Interviewer: What surface does the binder cover on this target, a septal ring lytic transglycosylase RlpA family protein from Chitinophagaceae?

Designer: A largely hydrophobic patch of short helices, strands and loops, with polar and charged residues around it. The structures and binding effects here are all computed, not measured, and may be mistaken.

Interviewer: The target sequence is: MLGVSCKPRQHTAPSMPDIGSLGNEVGHAIIIPAILHGLTTASGEKYDSTRYTGAHKSLPFGTKVLVTHTLNGKTVTVKIIDRGLVGSGQVIALSKAAAMKLDTNKIISMPVRVRYQE

The starting antibody Fv, numbered sequentially along each chain, is: VH: EVQLVESGGGVVQPGRSLRLSCAASGFTDNNWYMHWVRQAPGKGLEWVAVINFNGTLKYYADSVKGRFTISRDNSKSTLYLQMNNLRAEDTAVYYCARFKAFASYGGFLGLRTIEYWGQGTLVTVSS VL: QSVLTQPPSVSAAPGQKVTISCSGSSSYISYALVSWYQQLPGTAPKLLIYDNNKRPSGIPDRFSGSKSGTSATLGITGLQTGDEADYYCGTMDWFTSKWVFGGGTKLTVL

Folding the sequences together gives this model.
Amino acid sequence: MLGVSCKPRQHTAPSMPDIGSLGNEVGHAIIIPAILHGLTTASGEKYDSTRYTGAHKSLPFGTKVLVTHTLNGKTVTVKIIDRGLVGSGQVIALSKAAAMKLDTNKIISMPVRVRYQE
Amino acid sequence: EVQLVESGGGVVQPGRSLRLSCAASGFTDNNWYMHWVRQAPGKGLEWVAVINFNGTLKYYADSVKGRFTISRDNSKSTLYLQMNNLRAEDTAVYYCARFKAFASYGGFLGLRTIEYWGQGTLVTVSS
Amino acid sequence: QSVLTQPPSVSAAPGQKVTISCSGSSSYISYALVSWYQQLPGTAPKLLIYDNNKRPSGIPDRFSGSKSGTSATLGITGLQTGDEADYYCGTMDWFTSKWVFGGGTKLTVL
Repeated sequence: MLGVSCKPRQHTAPSMPDIGSLGNEVGHAIIIPAILHGLTTASGEKYDSTRYTGAHKSLPFGTKVLVTHTLNGKTVTVKIIDRGLVGSGQVIALSKAAAMKLDTNKIISMPVRVRYQE
Repeated sequence: EVQLVESGGGVVQPGRSLRLSCAASGFTDNNWYMHWVRQAPGKGLEWVAVINFNGTLKYYADSVKGRFTISRDNSKSTLYLQMNNLRAEDTAVYYCARFKAFASYGGFLGLRTIEYWGQGTLVTVSS
Repeated sequence: QSVLTQPPSVSAAPGQKVTISCSGSSSYISYALVSWYQQLPGTAPKLLIYDNNKRPSGIPDRFSGSKSGTSATLGITGLQTGDEADYYCGTMDWFTSKWVFGGGTKLTVL
């Protein structure tokens, strides 16, 4: 379900549609290296670095997650297809395409908010 | 038993070409990434190139990009390094190595490490 | 230049403990998985530690790995003369998919 949620407006904050009232995590997103393209993930799907997908420690596979870069306001919606994070403070890993949608500055870690409907 | 055996090293003049081979045996599947890593005499390890399991993705160190080409023939279980326009600084022992990419934290997200190494083949570039 | 910095050498007596550091940016250390390799004289490198702190089968527990901030550390306790070797850290840049090694550390057991 998609709708407009009431969020405090800030100087540069984007408007955010309401995708649900549950599931909110803040931390860092990391990029999944492109060389892993074609490997079978924990869900059984193959990692395609050109699609909008991600990894999360516990969300059911297939869950759609709205990822917002907290400094620039850009967003991408990804499907969870895998497990595994490499360190503390990381809340999601993103396919290379999804990461590039959020930030083109060739960084491997970015501050994000992750929202999802349970 | 897993084995990696390099061949094709030798002495060549600057500007010439050389092709290295790495014969792999003892692997039970073909879902592996292969690297070339070199070590100049008395120096440290320098990563050269990687190729994914089916040969569709290749990455190179800046020092060799445009001159070296990594390739593989899975039907022969063989990895190759074509080295063109060789320079004196390319003088090194060249190792082939298998990268083991297993699930980390319950998934395939981490490239683990370079685990299996060959014994190396020496390339000397000199006049 | 080298994106992973190791001390050029360390030394200690048999039975003692040493640590070897590997420093780099957050891209190479904080957000990545660090491996350590032992290269005995005249031989190919051998994997010693993977995933920051895990040992492959056959590596004794006197070898340990840890990571904090932008520094990774290899620890070796109960030093033996056979531990005299070069030690390298290695990691992958997750953005470029390229691998990198530290400059190496020569361990001398006196």

What happens with heavy-chain N31K and F108Y?

Designer: The pair is predicted to be neutral, so the start remains the running best. Heavy-chain position 31, in CDR-H1, only grazes target L39 either way. In CDR-H3, tyrosine gives up the phenylalanine's contact with target T41 and backbone hydrogen bond to D82, at no evident cost.

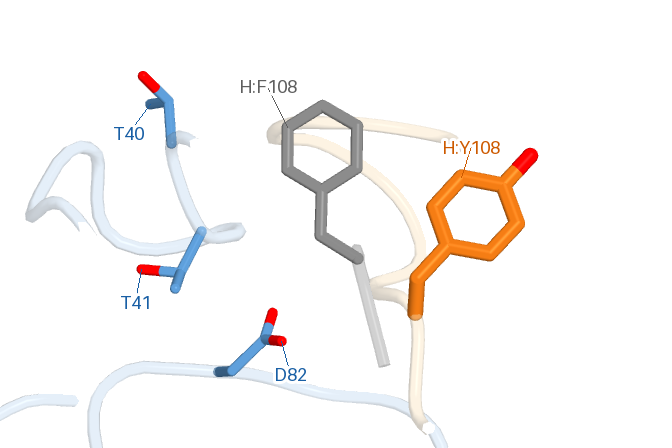
Heavy-chain F108Y near target T40, T41 and D82, with the old side chain gray, the new one orange and target residues blue. Here and below, any dashes link polar atoms that lie close in one sampled model; some don't hold up in repeat predictions, and the text doesn't count them.

Interviewer: And heavy-chain L57K with F108L?

Designer: That candidate ranks lower. The CDR-H2 lysine keeps target I35 and adds H37, while the new leucine keeps T41 and the D82 bond and adds L36, L39 and Y47. These contacts don't explain the loss, though a charge beside hydrophobic I35 may be costly.

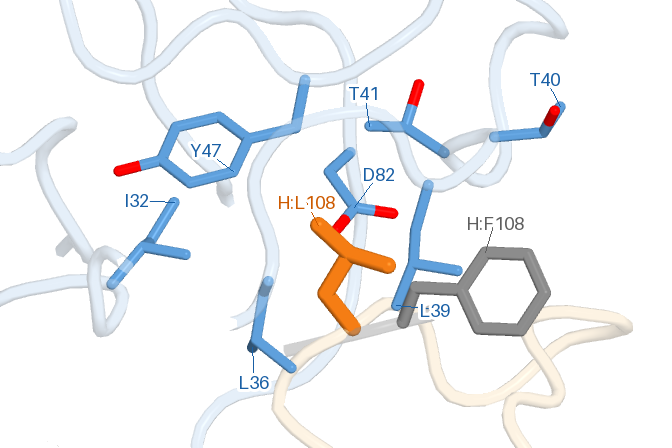
Heavy-chain F108L with target L36, L39, T41, Y47 and D82.

Interviewer: What about heavy-chain Y33I with light-chain F95W?

Designer: A predicted gain, and the new running best. The CDR-H1 isoleucine loses tyrosine's hydrogen bond to the target I35 backbone and its L39 contact, but rests against I35 and L36. In CDR-L3, tryptophan retains target I31, K96, M100 and K106, exchanging I108 for T104. Either edit could fit its nonpolar surroundings better.

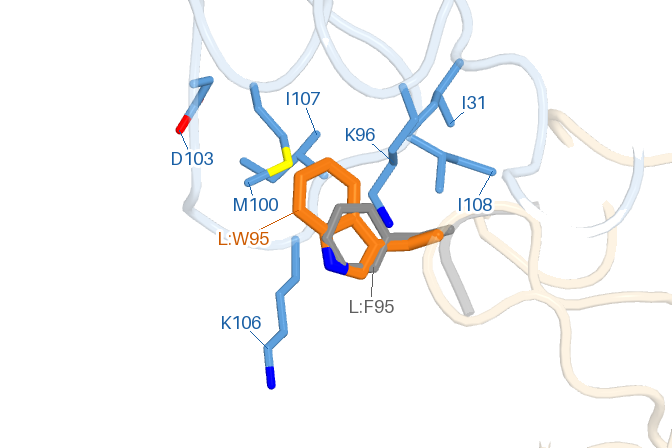
Light-chain F95W among target I31, K96, M100 and K106.

Interviewer: How do heavy-chain N31S and light-chain W94Y fare?

Designer: They are predicted to improve binding and are carried forward. The serine lets go of target L39, as does heavy-chain F108. The CDR-L3 tyrosine keeps target I30, P33 and I108 and trades I31 for V86. A smaller ring may sit more comfortably there, but the edits' effects can't be separated.

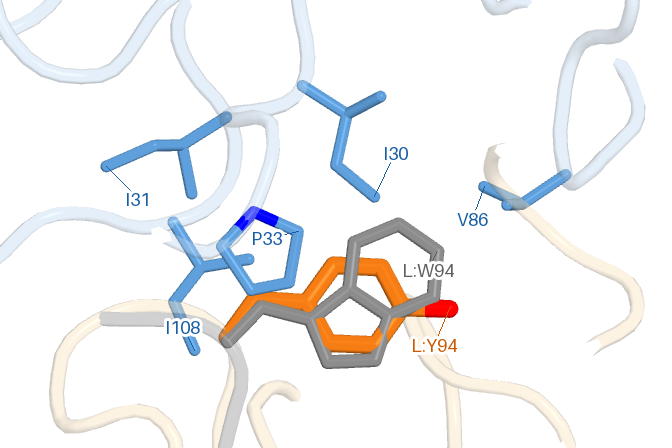
Light-chain W94Y with target I30, I31, P33, V86 and I108.

Interviewer: Heavy-chain G107N and F108T?

Designer: The ranking is about the same, and the running best stands. The asparagine only skims the target loop around R83. Threonine replaces loose contacts with hydrogen bonds to target D82, which may merely substitute for bonds to water.

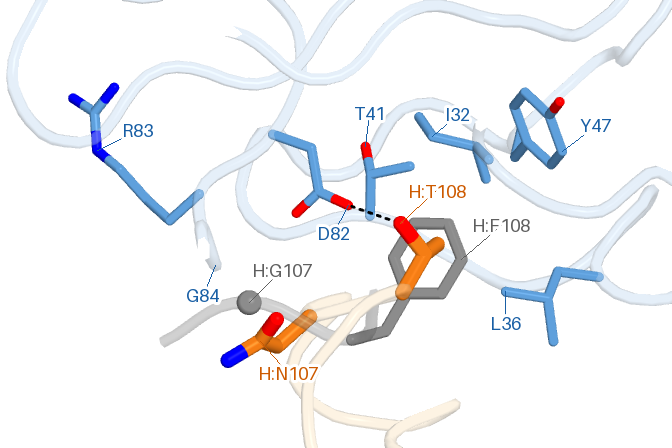
Heavy-chain F108T and G107N near target D82, R83 and G84.

Interviewer: What comes of heavy-chain Y59W with light-chain D93V?

Designer: This is predicted to be deleterious. The CDR-H2 ring meets target I35 either way, and valine loses aspartate's faint contact with I108. Light-chain M92 also loses target I35, and light-chain Y94 loses I30, suggesting that CDR-L3 is unsettled.

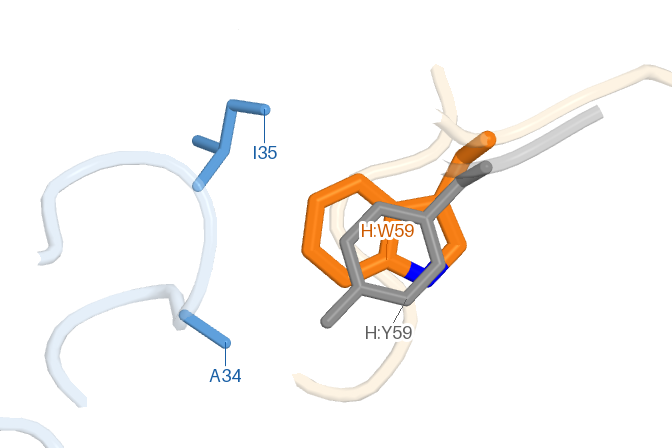
Heavy-chain Y59W beside target A34 and I35.

Interviewer: And light-chain Y31T with W95D?

Designer: The candidate ranks lower. In CDR-L1, threonine keeps target S109 but exchanges I108 for I30. The aspartate forms a salt bridge with target K96 while abandoning I31, M100 and I108. An exposed salt bridge may be poor compensation for placing a charge beside those nonpolar residues.

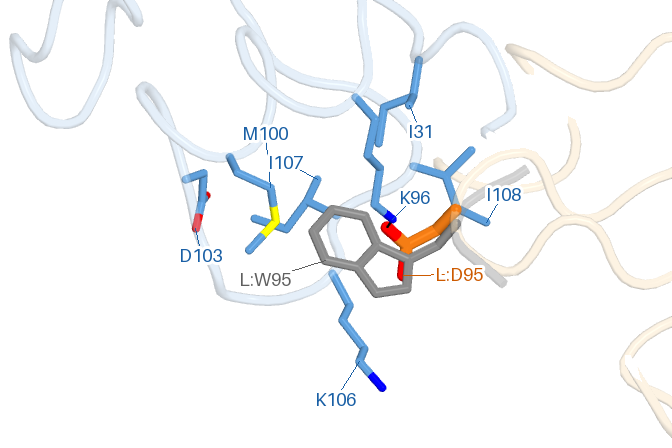
Light-chain W95D with target I31, K96, M100 and I108.

Interviewer: What about light-chain Y31W and M92R?

Designer: A large predicted loss. Tryptophan touches target I108 and S109, as tyrosine does. Methionine lies against target P33 and I35, whereas arginine keeps only P33. Burying a charge there is a plausible cause, though the bulkier ring could contribute.

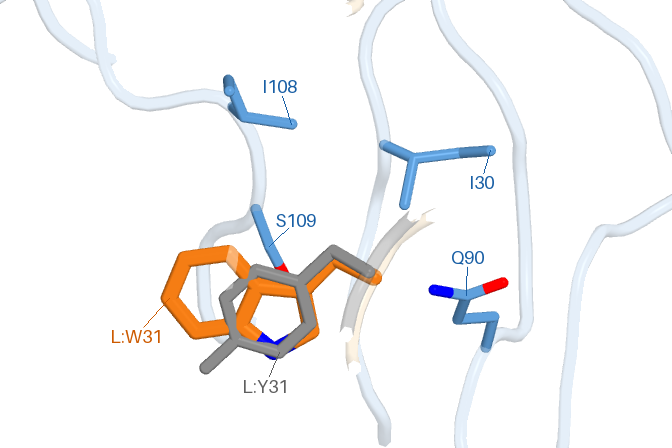
Light-chain Y31W near target I108 and S109.

Interviewer: Heavy-chain G106R and L109D, with light-chain Y31T?

Designer: Together they are predicted to be neutral. The arginine shifts a faint contact from target A42 to R83 and G84, and the aspartate loses leucine's hold on I32. Threonine preserves target I108 and S109, so light-chain position 31 seems not to require a ring.

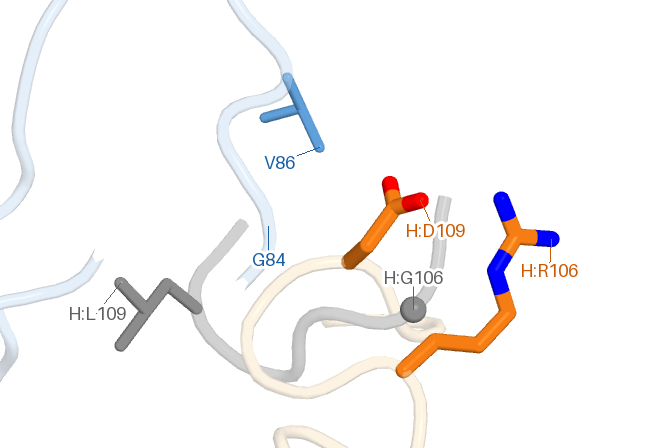
Heavy-chain L109D and G106R near target G84 and V86, with the old binder laid onto the new pose.

Interviewer: How about heavy-chain G107S with F108R?

Designer: There is no clear predicted change. Serine gains a hydrogen bond to target D82, but arginine stays as loosely engaged as phenylalanine, forming no salt bridge. Polar additions here seem to buy little.

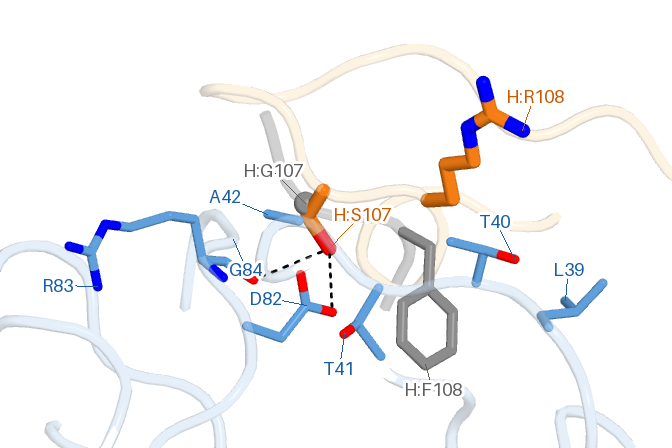
Heavy-chain F108R and G107S near target T40, D82 and R83.

Interviewer: And heavy-chain L109P with light-chain S27I and Y31M?

Designer: These are predicted to impair binding. In CDR-L1, isoleucine settles against target I108, while methionine leaves it and keeps S109. Proline loses target I32, but so does the aspartate in a neutral candidate, so backbone restriction is a likelier suspect than that contact alone.

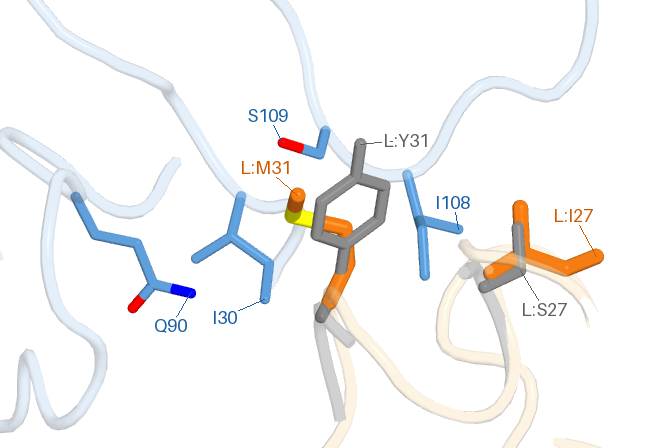
Light-chain Y31M and S27I near target I108 and S109.

Interviewer: What do heavy-chain F108G and L111P do?

Designer: This candidate ranks higher and becomes the running best. Glycine removes a ring that only brushes the target around T41 and D82. Proline reaches target P33, where leucine has no lasting contact, and light-chain S27 closes on target I108. Flexibility at one position and rigidity at the other may reshape CDR-H3 favorably.

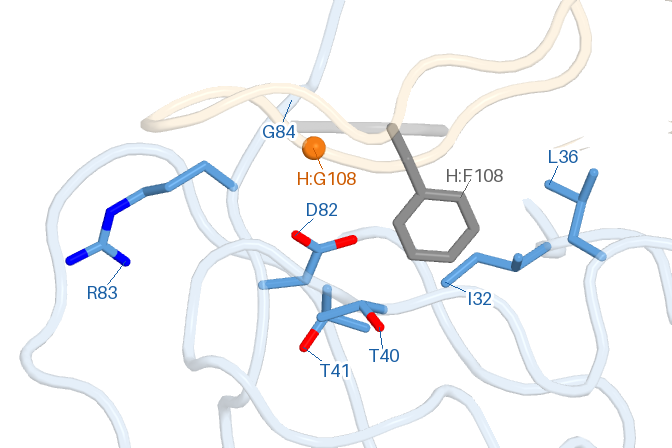
Heavy-chain F108G near target T40, T41, D82, R83 and G84.

Interviewer: Heavy-chain F53S, F102Q and S104D?

Designer: They are predicted to be beneficial, and all are kept. The CDR-H2 serine loosens contact with target G38 and L39, and neither CDR-H3 position engages the target before or after. Heavy-chain L109 trades target Y47 for T40, heavy-chain P111 gains target L36, and heavy-chain L57 loses target I35. Any benefit looks indirect.

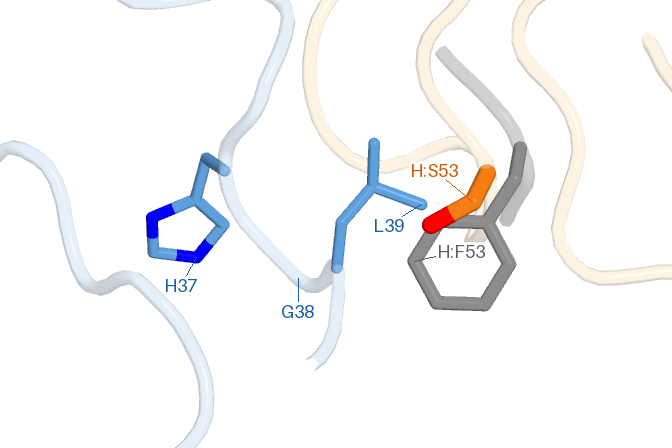
Heavy-chain F53S beside target H37, G38 and L39.

Interviewer: What about light-chain S27R and S97D?

Designer: A neutral prediction, so neither is kept. Arginine retains target I108 and adds a hydrogen bond to the K106 backbone. In CDR-L3, aspartate preserves serine's bonds to the target A34 and I35 backbone, so it appears to do the same job.

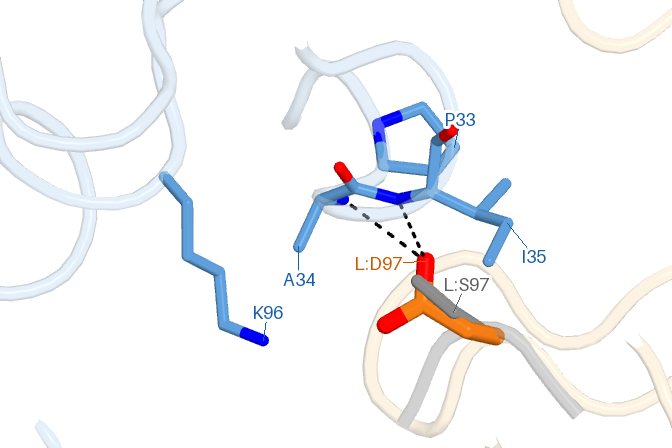
Light-chain S97D with target P33, A34, I35 and K96.

Interviewer: And heavy-chain T56S and R112L with light-chain S30E?

Designer: The candidate ranks level with the running best. Serine, like threonine, grazes target H37, and light-chain position 30 stays clear. Leucine adds target P33 and L36 to arginine's L85 contact, but heavy-chain P111 loses those same residues, so coverage may simply be redistributed.

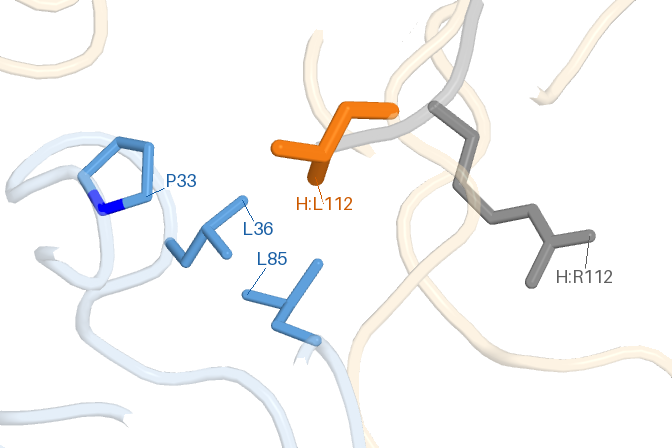
Heavy-chain R112L with target P33, L36 and L85.

Interviewer: How do heavy-chain S53I and light-chain W95N compare?

Designer: They are predicted to be neutral and are not adopted. Isoleucine restores contact with target G38 and L39. Asparagine loses target I31, M100 and T104 but keeps the K96 backbone bond and adds another to that residue. The edits may offset each other, or an uncharged polar group may be tolerated here.

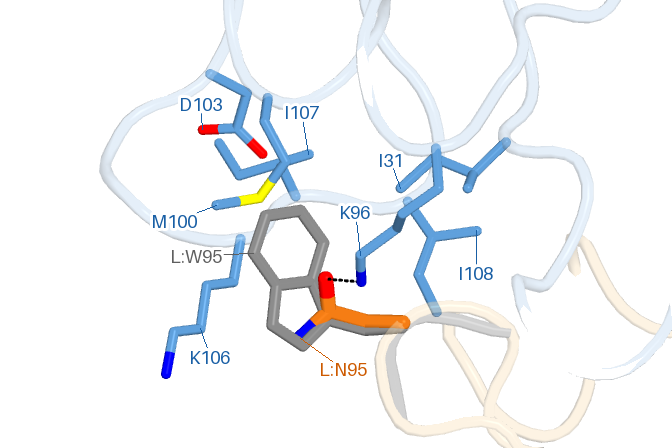
Light-chain W95N with target I31, K96, M100 and K106.

Interviewer: Which design is best overall?

Designer: The one with heavy-chain N31S, Y33I, F53S, F102Q, S104D, F108G and L111P, and light-chain W94Y and F95W. It shows a large predicted gain over the start, with a confidently modelled interface.

Its sequence is: VH: EVQLVESGGGVVQPGRSLRLSCAASGFTDNSWIMHWVRQAPGKGLEWVAVINSNGTLKYYADSVKGRFTISRDNSKSTLYLQMNNLRAEDTAVYYCARFKAQADYGGGLGPRTIEYWGQGTLVTVSS VL: QSVLTQPPSVSAAPGQKVTISCSGSSSYISYALVSWYQQLPGTAPKLLIYDNNKRPSGIPDRFSGSKSGTSATLGITGLQTGDEADYYCGTMDYWTSKWVFGGGTKLTVL

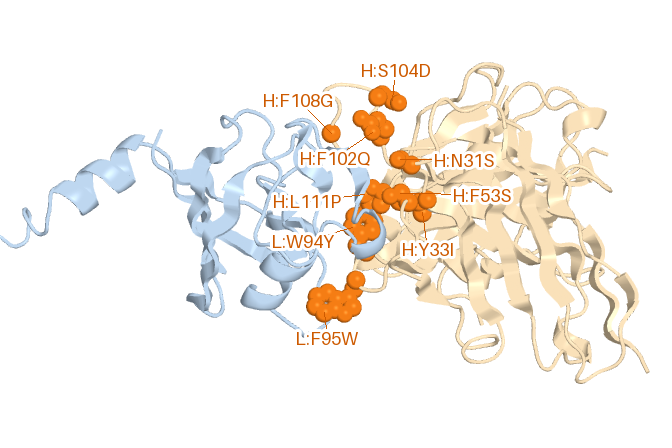
The whole final complex, with the target pale blue, the binder pale orange and side chains that differ from the start as orange spheres.

Interviewer: So what does this target want?

Designer: The predictions favor nonpolar cover over target P33, I35 and L36, supplied by heavy-chain I33, V50, Y59 and P111 and light-chain M92. Aromatic light-chain Y94 and W95 cover target I30, I31, M100 and I108, while heavy-chain L109 lies along target L39 to T41. Light-chain position 97 suits a small polar group that bonds to the target A34 and I35 backbone, and heavy-chain position 108 needs no bulk.

Added hydrogen bonds at the rim bring no clear predicted gain. The candidates that rank lower argue against charges at light-chain 92 and 95 or heavy-chain 57, proline at heavy-chain 109, and combining heavy-chain Y59W with light-chain D93V. Because the edits come in groups, each individual preference remains an inference.